# Mutating a minibinder against a bacterial DUF2493 protein

The starting design is a helical minibinder of 82 residues, modelled against a largely helical patch of a bacterial DUF2493 domain-containing protein. Every structure here is a prediction, and every outcome is computed from those structures rather than measured.

Target sequence: MKLIIAGGRHYHLTPSDYEQLLQITGIKTVICGGATGVDADAKQWAEQQGIPVKVFEADWQSYGKMAGPLRNRQMADYADALAVFPGGKGTDSMFEEARKRDLKIFDFRPNAQLHFDFNTEDDS

Starting design: NLSPEERFENMIKDFPNLSDKVRKVLKKIFIKYQEGGNEGLKNFDWSVSLDLSDDEGYDLYDVMKEMFPDFIESVIEEYKQQ

Predicted starting complex, target first:
């Protein structure tokens, strides 16, 4: 499984976040952008796990500020899955590219959406 | 018959929360498109967008996807051939 790990450039993975990542099985390659925050933490974590890393750099020279969203689309076309952590507009854009392609999504944001259980009788 | 300014405003009317910087970049893109269509956009100097924030870059991309989808798909196809 080729797994994108994405999130904000000012967010750092917590011990709980690493525990959630360790529960994902069959990771063949970790895919991340070249930014700070989650991208940097994910690269370091994958290297410590002995998992190969593929970094997708934005081509600022060719595309200016469109380079970020274009790079996210490249990652979504390449990958099989996304693990998403808290972030901003760029993280939301990465999530939407993955969702449109029916990638497997591991949503680790505190307000994870679209996990419905319509017939649950308790809130615990 | 719409003026050039009215045509630009119609192009972006569904994006009411764009910053002035994003609108300025989009106006330059619109002028290049009026001059040469999709071929004009291939020659656009994207470095003018480097003054945008990263968030503004995503706003620019959202408009470009909507208004110039054939151009965006041609750029993506070039990436696949690299």
């Amino acid at each position: 499984m080729k797994l994108i790990i994405a999130g904000g450039r000012h967010y750092h993975l917590t011990p709980s976040d690493y525990e959630q990542l360790l529960q994902i099985t069959g990771i063949k390659t970790v895919i991340c952008g070249g930014a700070t925050g989650v991208d940097a933490d994910a690269k370091q974590w994958a290297e410590q796990q002995g998992i190969p890393v593929k970094v997708f750099e934005a081509d600022w020279q060719s595309y200016g500020k469109m380079a970020g969203p274009l790079r996210n689309r490249q990652m979504a076309d390449y990958a099989d899955a996304l693990a998403v952590f808290p972030g901003g507009k760029g993280t939301d854009s990465m999530f939407e590219e993955a969702r449109k392609r029916d990638l497997k999504i591991f949503d680790f944001r505190p307000n994870a959406q679209l996990h419905f259980d319509f017939n649950t009788e308790d809130d615990s | 018959n719409l003026s050039p300014e009215e045509r630009f405003e119609n192009m972006i009317k569904d994006f009411p929360n764009l910053s002035d910087k994003v609108r300025k970049v989009l106006k330059k893109i619109f002028i290049k498109y009026q001059e040469g269509g999709n071929e004009g956009l291939k020659n656009f100097d994207w470095s003018v967008s480097l003054d945008l924030s990263d968030d503004e870059g995503y706003d620019l991309y959202d408009v470009m996807k909507e208004m110039f989808p054939d151009f965006i798909e041609s750029v993506i196809e070039e990436y696949k051939q690299q």

Binder helix 4 rests W46, S49 and L50 against the target stretch from S62 to M66. Helix 5 sets Y58 among the target's G68, P69, K89, G90 and S93, with a hydrogen bond to N72. On the same helix, D54 forms salt bridges with target R9 and K65, and D59 with target K89. Helix 6 lays V75, I76 and Y79 across the surface around target Y63 and L70.

## Step 1: L52→M/D59→W/Y61→V

L52→M/D59→W/Y61→V underperforms the starting design in silico. M52 adds a backbone hydrogen bond to target K65, and V61 still touches target M66 and P69. W59, however, can only lean on target K89, where aspartate paired with its charge. Binder D62 takes over that salt bridge, while binder E73 loses its bridge to target R73. The altered charge pairing may be the cost, though no single mutation can be blamed.

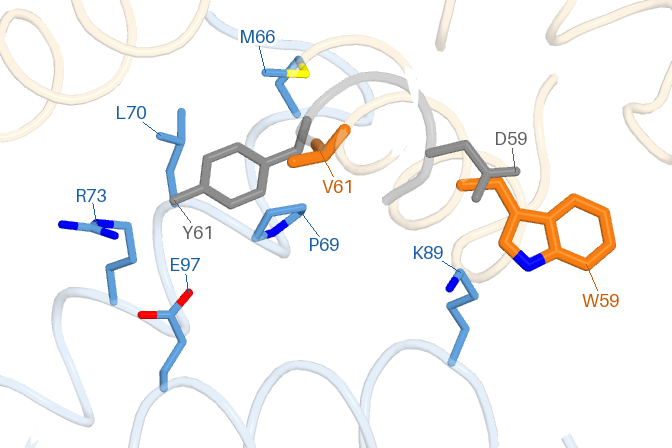
Y61→V and D59→W near target M66, P69 and K89, with old side chains in gray, new ones in orange and target residues in blue. These views use one predicted model apiece and draw its polar contacts as dashes; the text counts only contacts that most of the models share.

## Step 2: G57→W/Y58→V/Y79→T

With G57→W/Y58→V/Y79→T, the binder underperforms the start by a wide margin. The prediction cannot place it reliably, so there are no new contacts to read. The mutations remove the rings that met target P69 and Y63 and add bulk where glycine only grazed the target. Any of these could unsettle the fit.

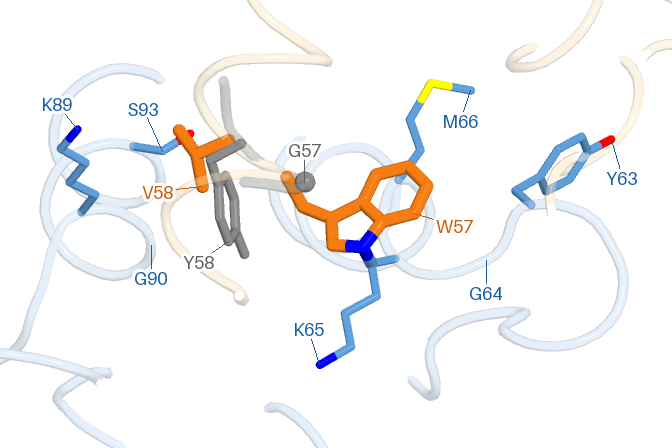
Y58→V and G57→W with target K65, M66, K89 and S93.

## Step 3: D55→S

D55→S comes out level with the starting design and is not kept. Aspartate rested against target K89, and serine hydrogen-bonds to it. The new bond may simply offset the loss of a negative charge near the lysine.

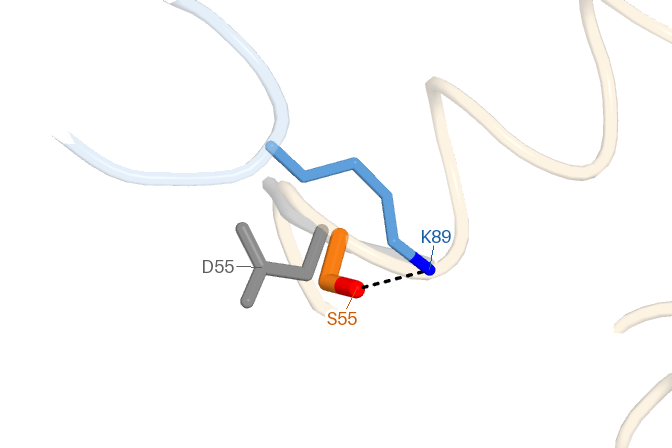
D55→S beside target K89.

## Step 4: L52→I/Y58→W/D59→S

The L52→I/Y58→W/D59→S variant badly underperforms the start, and its position on the target is uncertain. Tryptophan is larger than tyrosine and lacks its hydroxyl, so it may not fit beside target N72. Serine cannot keep the salt bridge to target K89, and isoleucine changes the shape offered to target K65. These possible costs cannot be separated.

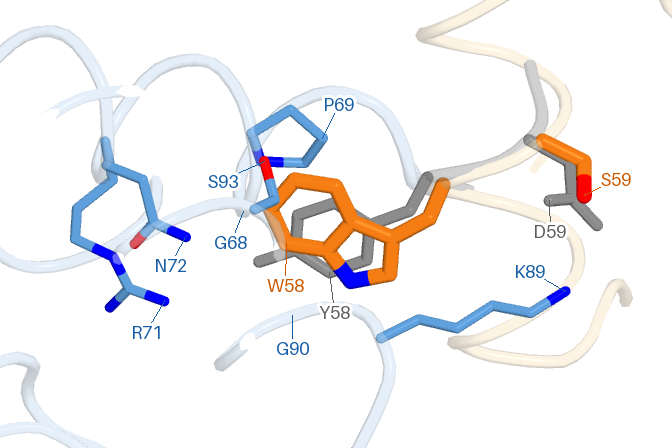
Y58→W and D59→S among target P69, N72, K89 and S93.

## Step 5: S49→T

S49→T outperforms the starting design in silico. Threonine keeps serine's hydrogen bond to the backbone of target K65, and farther away binder I72 gains contact with target L70. The added methyl group may help hold the hydroxyl in place, although the local contacts show no clear reason for the gain. This becomes the best design so far, and T49 is carried forward.

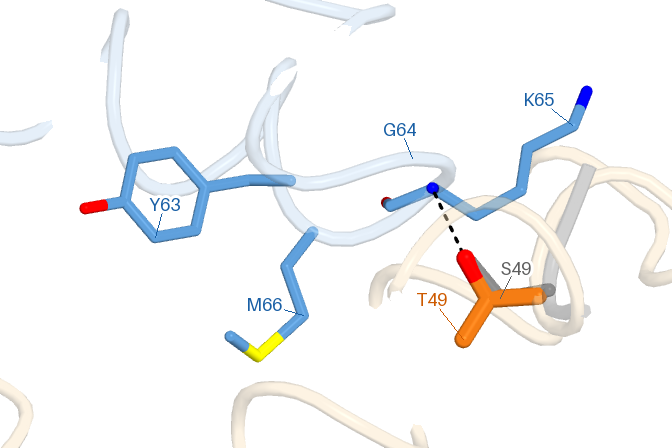
S49→T beside target Y63, G64, K65 and M66.

## Step 6: V75→A

Adding V75→A gives a binder that greatly underperforms the best design so far. Valine spanned target Y63 and L70, whereas alanine reaches only L70. Binder I76 gains contact with that leucine, but Y79 shifts its hydrogen bond with target D59 onto that residue's backbone, and binder K65 loses a salt bridge to target E97. With these neighbours, the smaller side chain probably leaves helix 6 less well seated.

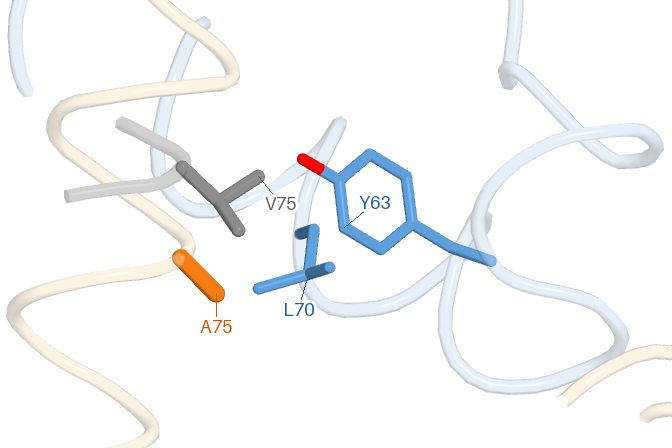
V75→A facing target Y63 and L70.

## Step 7: G57→W

On its own, G57→W sharply underperforms the T49 design. No dependable arrangement of the complex emerges. Glycine lay just within reach of target K65 and P69, which suggests that helix 5 passes too close to leave room for a tryptophan. This mutation alone could account for step 2.

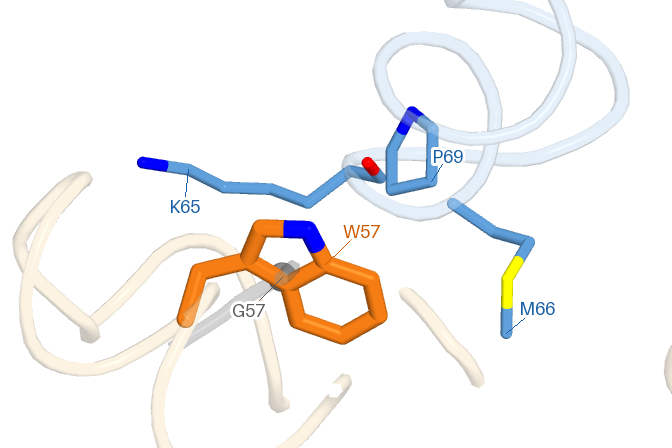
G57→W near target K65, M66 and P69.

## Step 8: D55→S

D55→S, now made alongside T49, underperforms the best design so far. Serine again hydrogen-bonds to target K89 and also touches target E121. Yet binder I72 leaves target L70, and Y79 loses its hydrogen bond to target D59. These distant losses may explain why a mutation that was neutral in step 3 has a cost here.

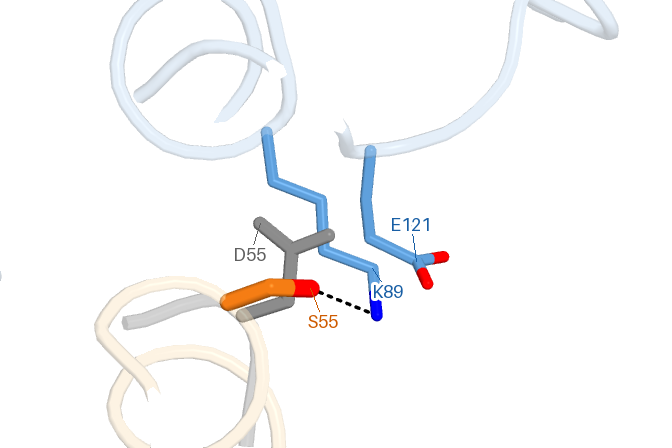
D55→S with target K89 and E121.

## Step 9: Y58→A

Y58→A underperforms the T49 design heavily in silico. Alanine still touches target K89 but gives up G68, P69, G90, S93 and the hydrogen bond to N72. Binder Y79 also loses its bond to target D59. Glycines and proline offer a surface on which a flat ring can lie, and a methyl group appears far too small to cover it.

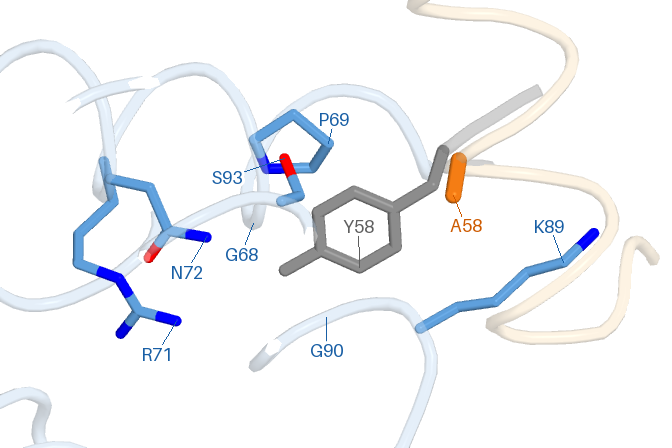
Y58→A among target G68, P69, N72, K89, G90 and S93.

## Step 10: L60→A

After L60→A, the binder again underperforms the best design so far by a large margin. Leucine sat against target M66, which alanine scarcely reaches, and binder I72 loses target L70. Methionine's flexible, nonpolar side chain suits hydrophobic neighbours, so leaving it less covered is a likely cause.

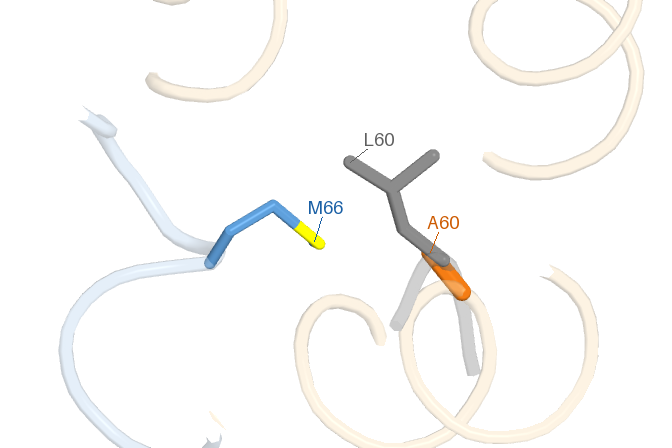
L60→A next to target M66.

## Step 11: W46→Y/V75→A/Y79→L

Together, W46→Y/V75→A/Y79→L outperform the T49 design in silico. Y46 keeps tryptophan's contacts with target Y63 and M66. L79 gives up the hydrogen bond to target D59 but adds L70 to its contacts with target Y63 and Q74, and A75 now reaches both Y63 and L70. Elsewhere, binder L50 meets target W60, I76 meets target L70 and E78 hydrogen-bonds to target Y63, while binder K65 and I72 lose their links to target E97 and L70.

V75→A was very costly alone, so its companions appear to change what position 75 needs, perhaps by letting helix 6 settle closer. Neither companion is tested separately. All three mutations join T49 in the best design so far.

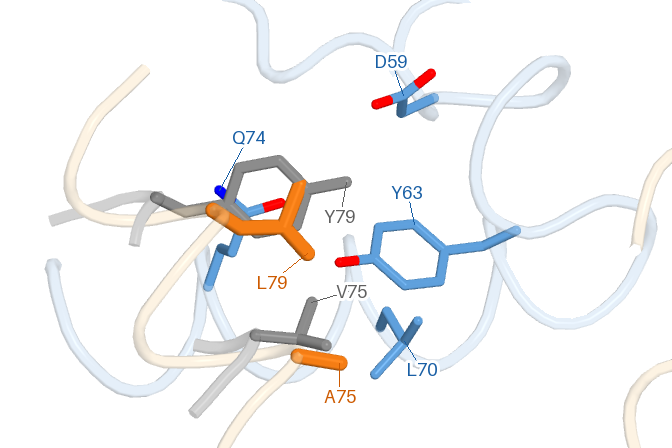
Y79→L and V75→A against target D59, Y63, L70 and Q74.

## Step 12: Y58→N

Y58→N underperforms the new best design so far. Asparagine only brushes target P69, K89, G90 and S93 and makes no bond to N72, while binder E78 loses its bond to target Y63. A polar group seems insufficient without tyrosine's reach and broad ring.

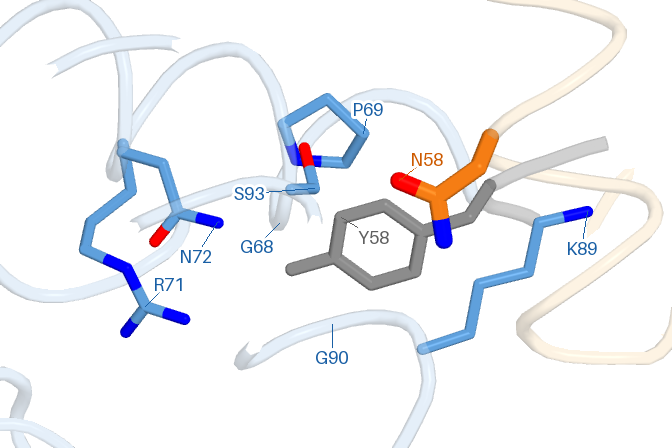
Y58→N among target P69, N72, K89, G90 and S93.

## Step 13: F30→H/D54→E/E78→Q

F30→H/D54→E/E78→Q performs on a par with the best design so far and is not carried forward. Position 30 has no lasting target contact with either side chain. E54 keeps the salt bridge to target R9 but not to target K65, and Q78 loses the hydrogen bond to target Y63. Gains elsewhere may compensate: the backbone of binder L50 bonds to target K65, and the binder's own K65 pairs with target E97.

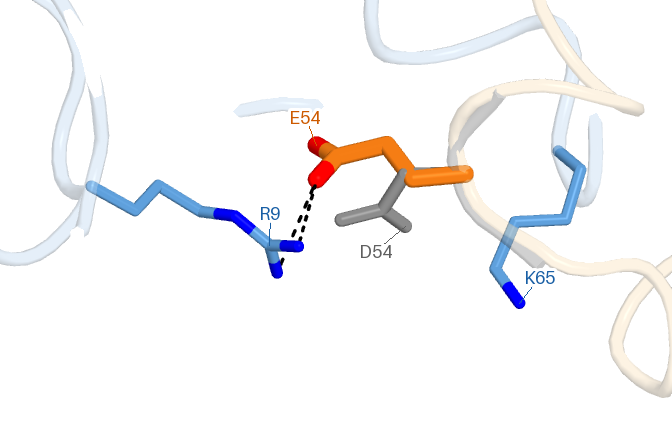
D54→E with target R9 and K65.

## Step 14: Y58→L/Y61→D/E73→Q

The combination Y58→L/Y61→D/E73→Q severely underperforms the step 11 design. The binder shifts, and none of the new side chains stays in contact with the target. Salt bridges to target R9, R73 and K89 disappear, as does the contact between binder I76 and target L70. Losing the Y58 ring, putting a charge where Y61 met the target's nonpolar P69 and L70, and neutralising E73 could each contribute.

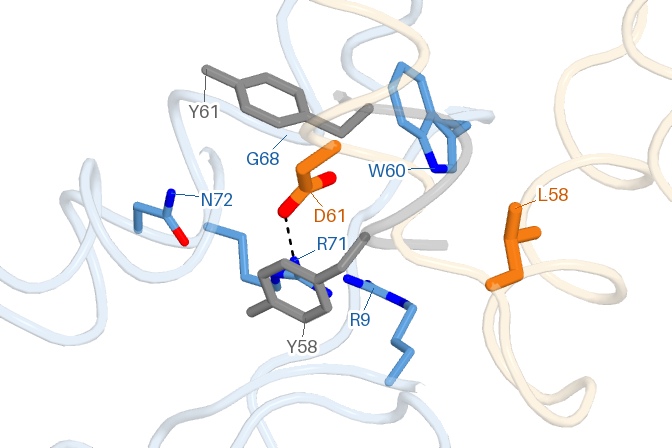
Y58→L and Y61→D with target R9, W60, G68 and N72, the old binder laid onto the new pose.

## Step 15: S47→I/S53→M/A75→K

With S47→I/S53→M/A75→K, the design underperforms the best design so far by a long way in silico. The modelled placement is too uncertain to interpret. Both serines had little or no target contact, so suspicion falls on K75, which brings a long, charged side chain to target Y63 and L70. It is not tested alone, however.

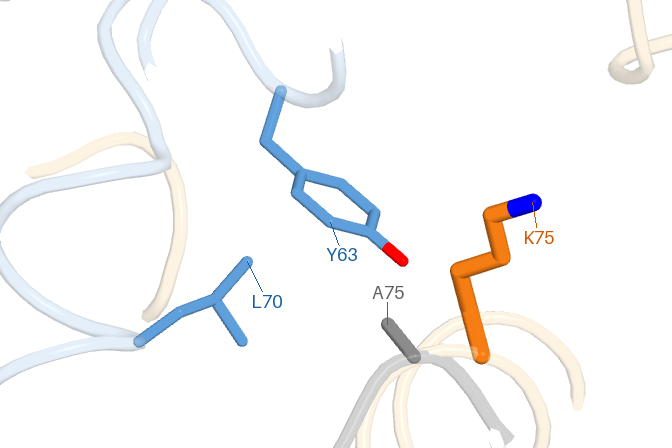
A75→K beside target Y63 and L70, with the variant laid onto the earlier design's pose.

## Step 16: T49→A/L52→F/K80→E

T49→A/L52→F/K80→E strongly underperforms the step 11 design. A49 has no hydroxyl and bonds to the backbone of target K65 through its own backbone, while F52 keeps contact with that lysine and adds a backbone hydrogen bond. E80 brings a negative charge close to target D77, which the old lysine only grazed, and binder E78 loses its bond to target Y63. Charge repulsion and the missing threonine are both plausible causes.

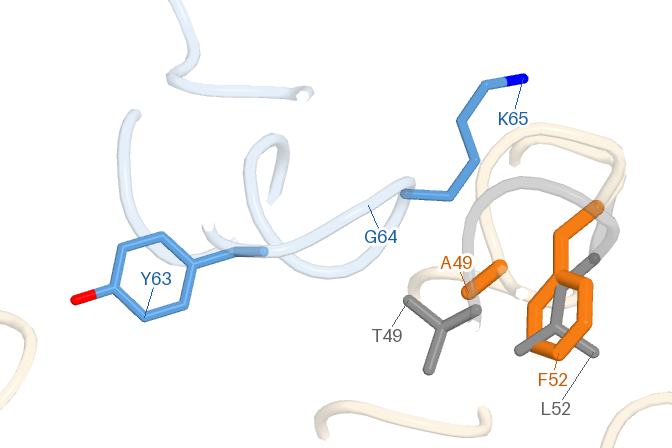
T49→A and L52→F near target Y63, G64 and K65.

## The final design

The best design overall comes from step 11 and carries W46→Y/S49→T/V75→A/Y79→L. It far outperforms the start in silico, and its interface is predicted with confidence.

Final sequence: NLSPEERFENMIKDFPNLSDKVRKVLKKIFIKYQEGGNEGLKNFDYSVTLDLSDDEGYDLYDVMKEMFPDFIESAIEELKQQ

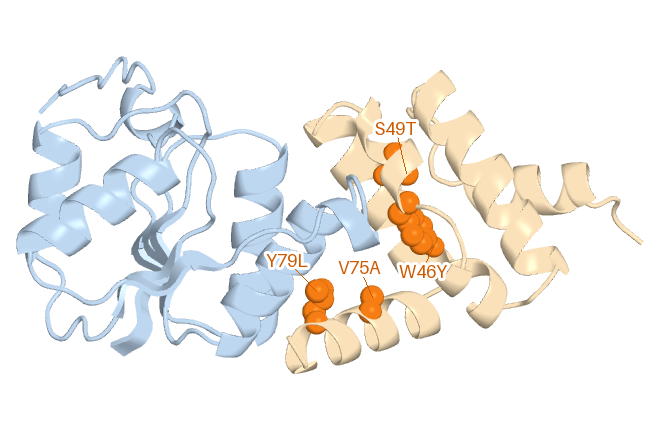
The whole final complex, with the target in pale blue, the binder in pale orange and the side chains that differ from the start as orange spheres.

## What this target wants from a binder

On helix 5, the predictions favor tyrosine at binder position 58, lying on the target surface around P69 and G90 and hydrogen-bonding to N72. Every variant that replaces it underperforms. They also favor leucine over alanine at 60, against target M66, and glycine over tryptophan at 57.

On helix 4, threonine is preferred to serine at 49, where it bonds to the backbone of target K65, and an aromatic residue at 46 covers target Y63 and M66. Helix 6 does best with nonpolar side chains at 75, 76 and 79 over the target's Y63 and L70 patch. Their sizes are best judged together, since A75 succeeds only alongside Y46 and L79.

Around this core, the best design keeps acidic residues at binder positions 54, 59 and 73, facing the target's R9, K65, K89 and R73, although none is tested alone. The predictions argue most directly against adding bulk at 57 or trimming 58 or 60. More tentatively, because the evidence comes from combined mutations, they discourage a charge at 61 or 75 and an acid at 80 beside target D77.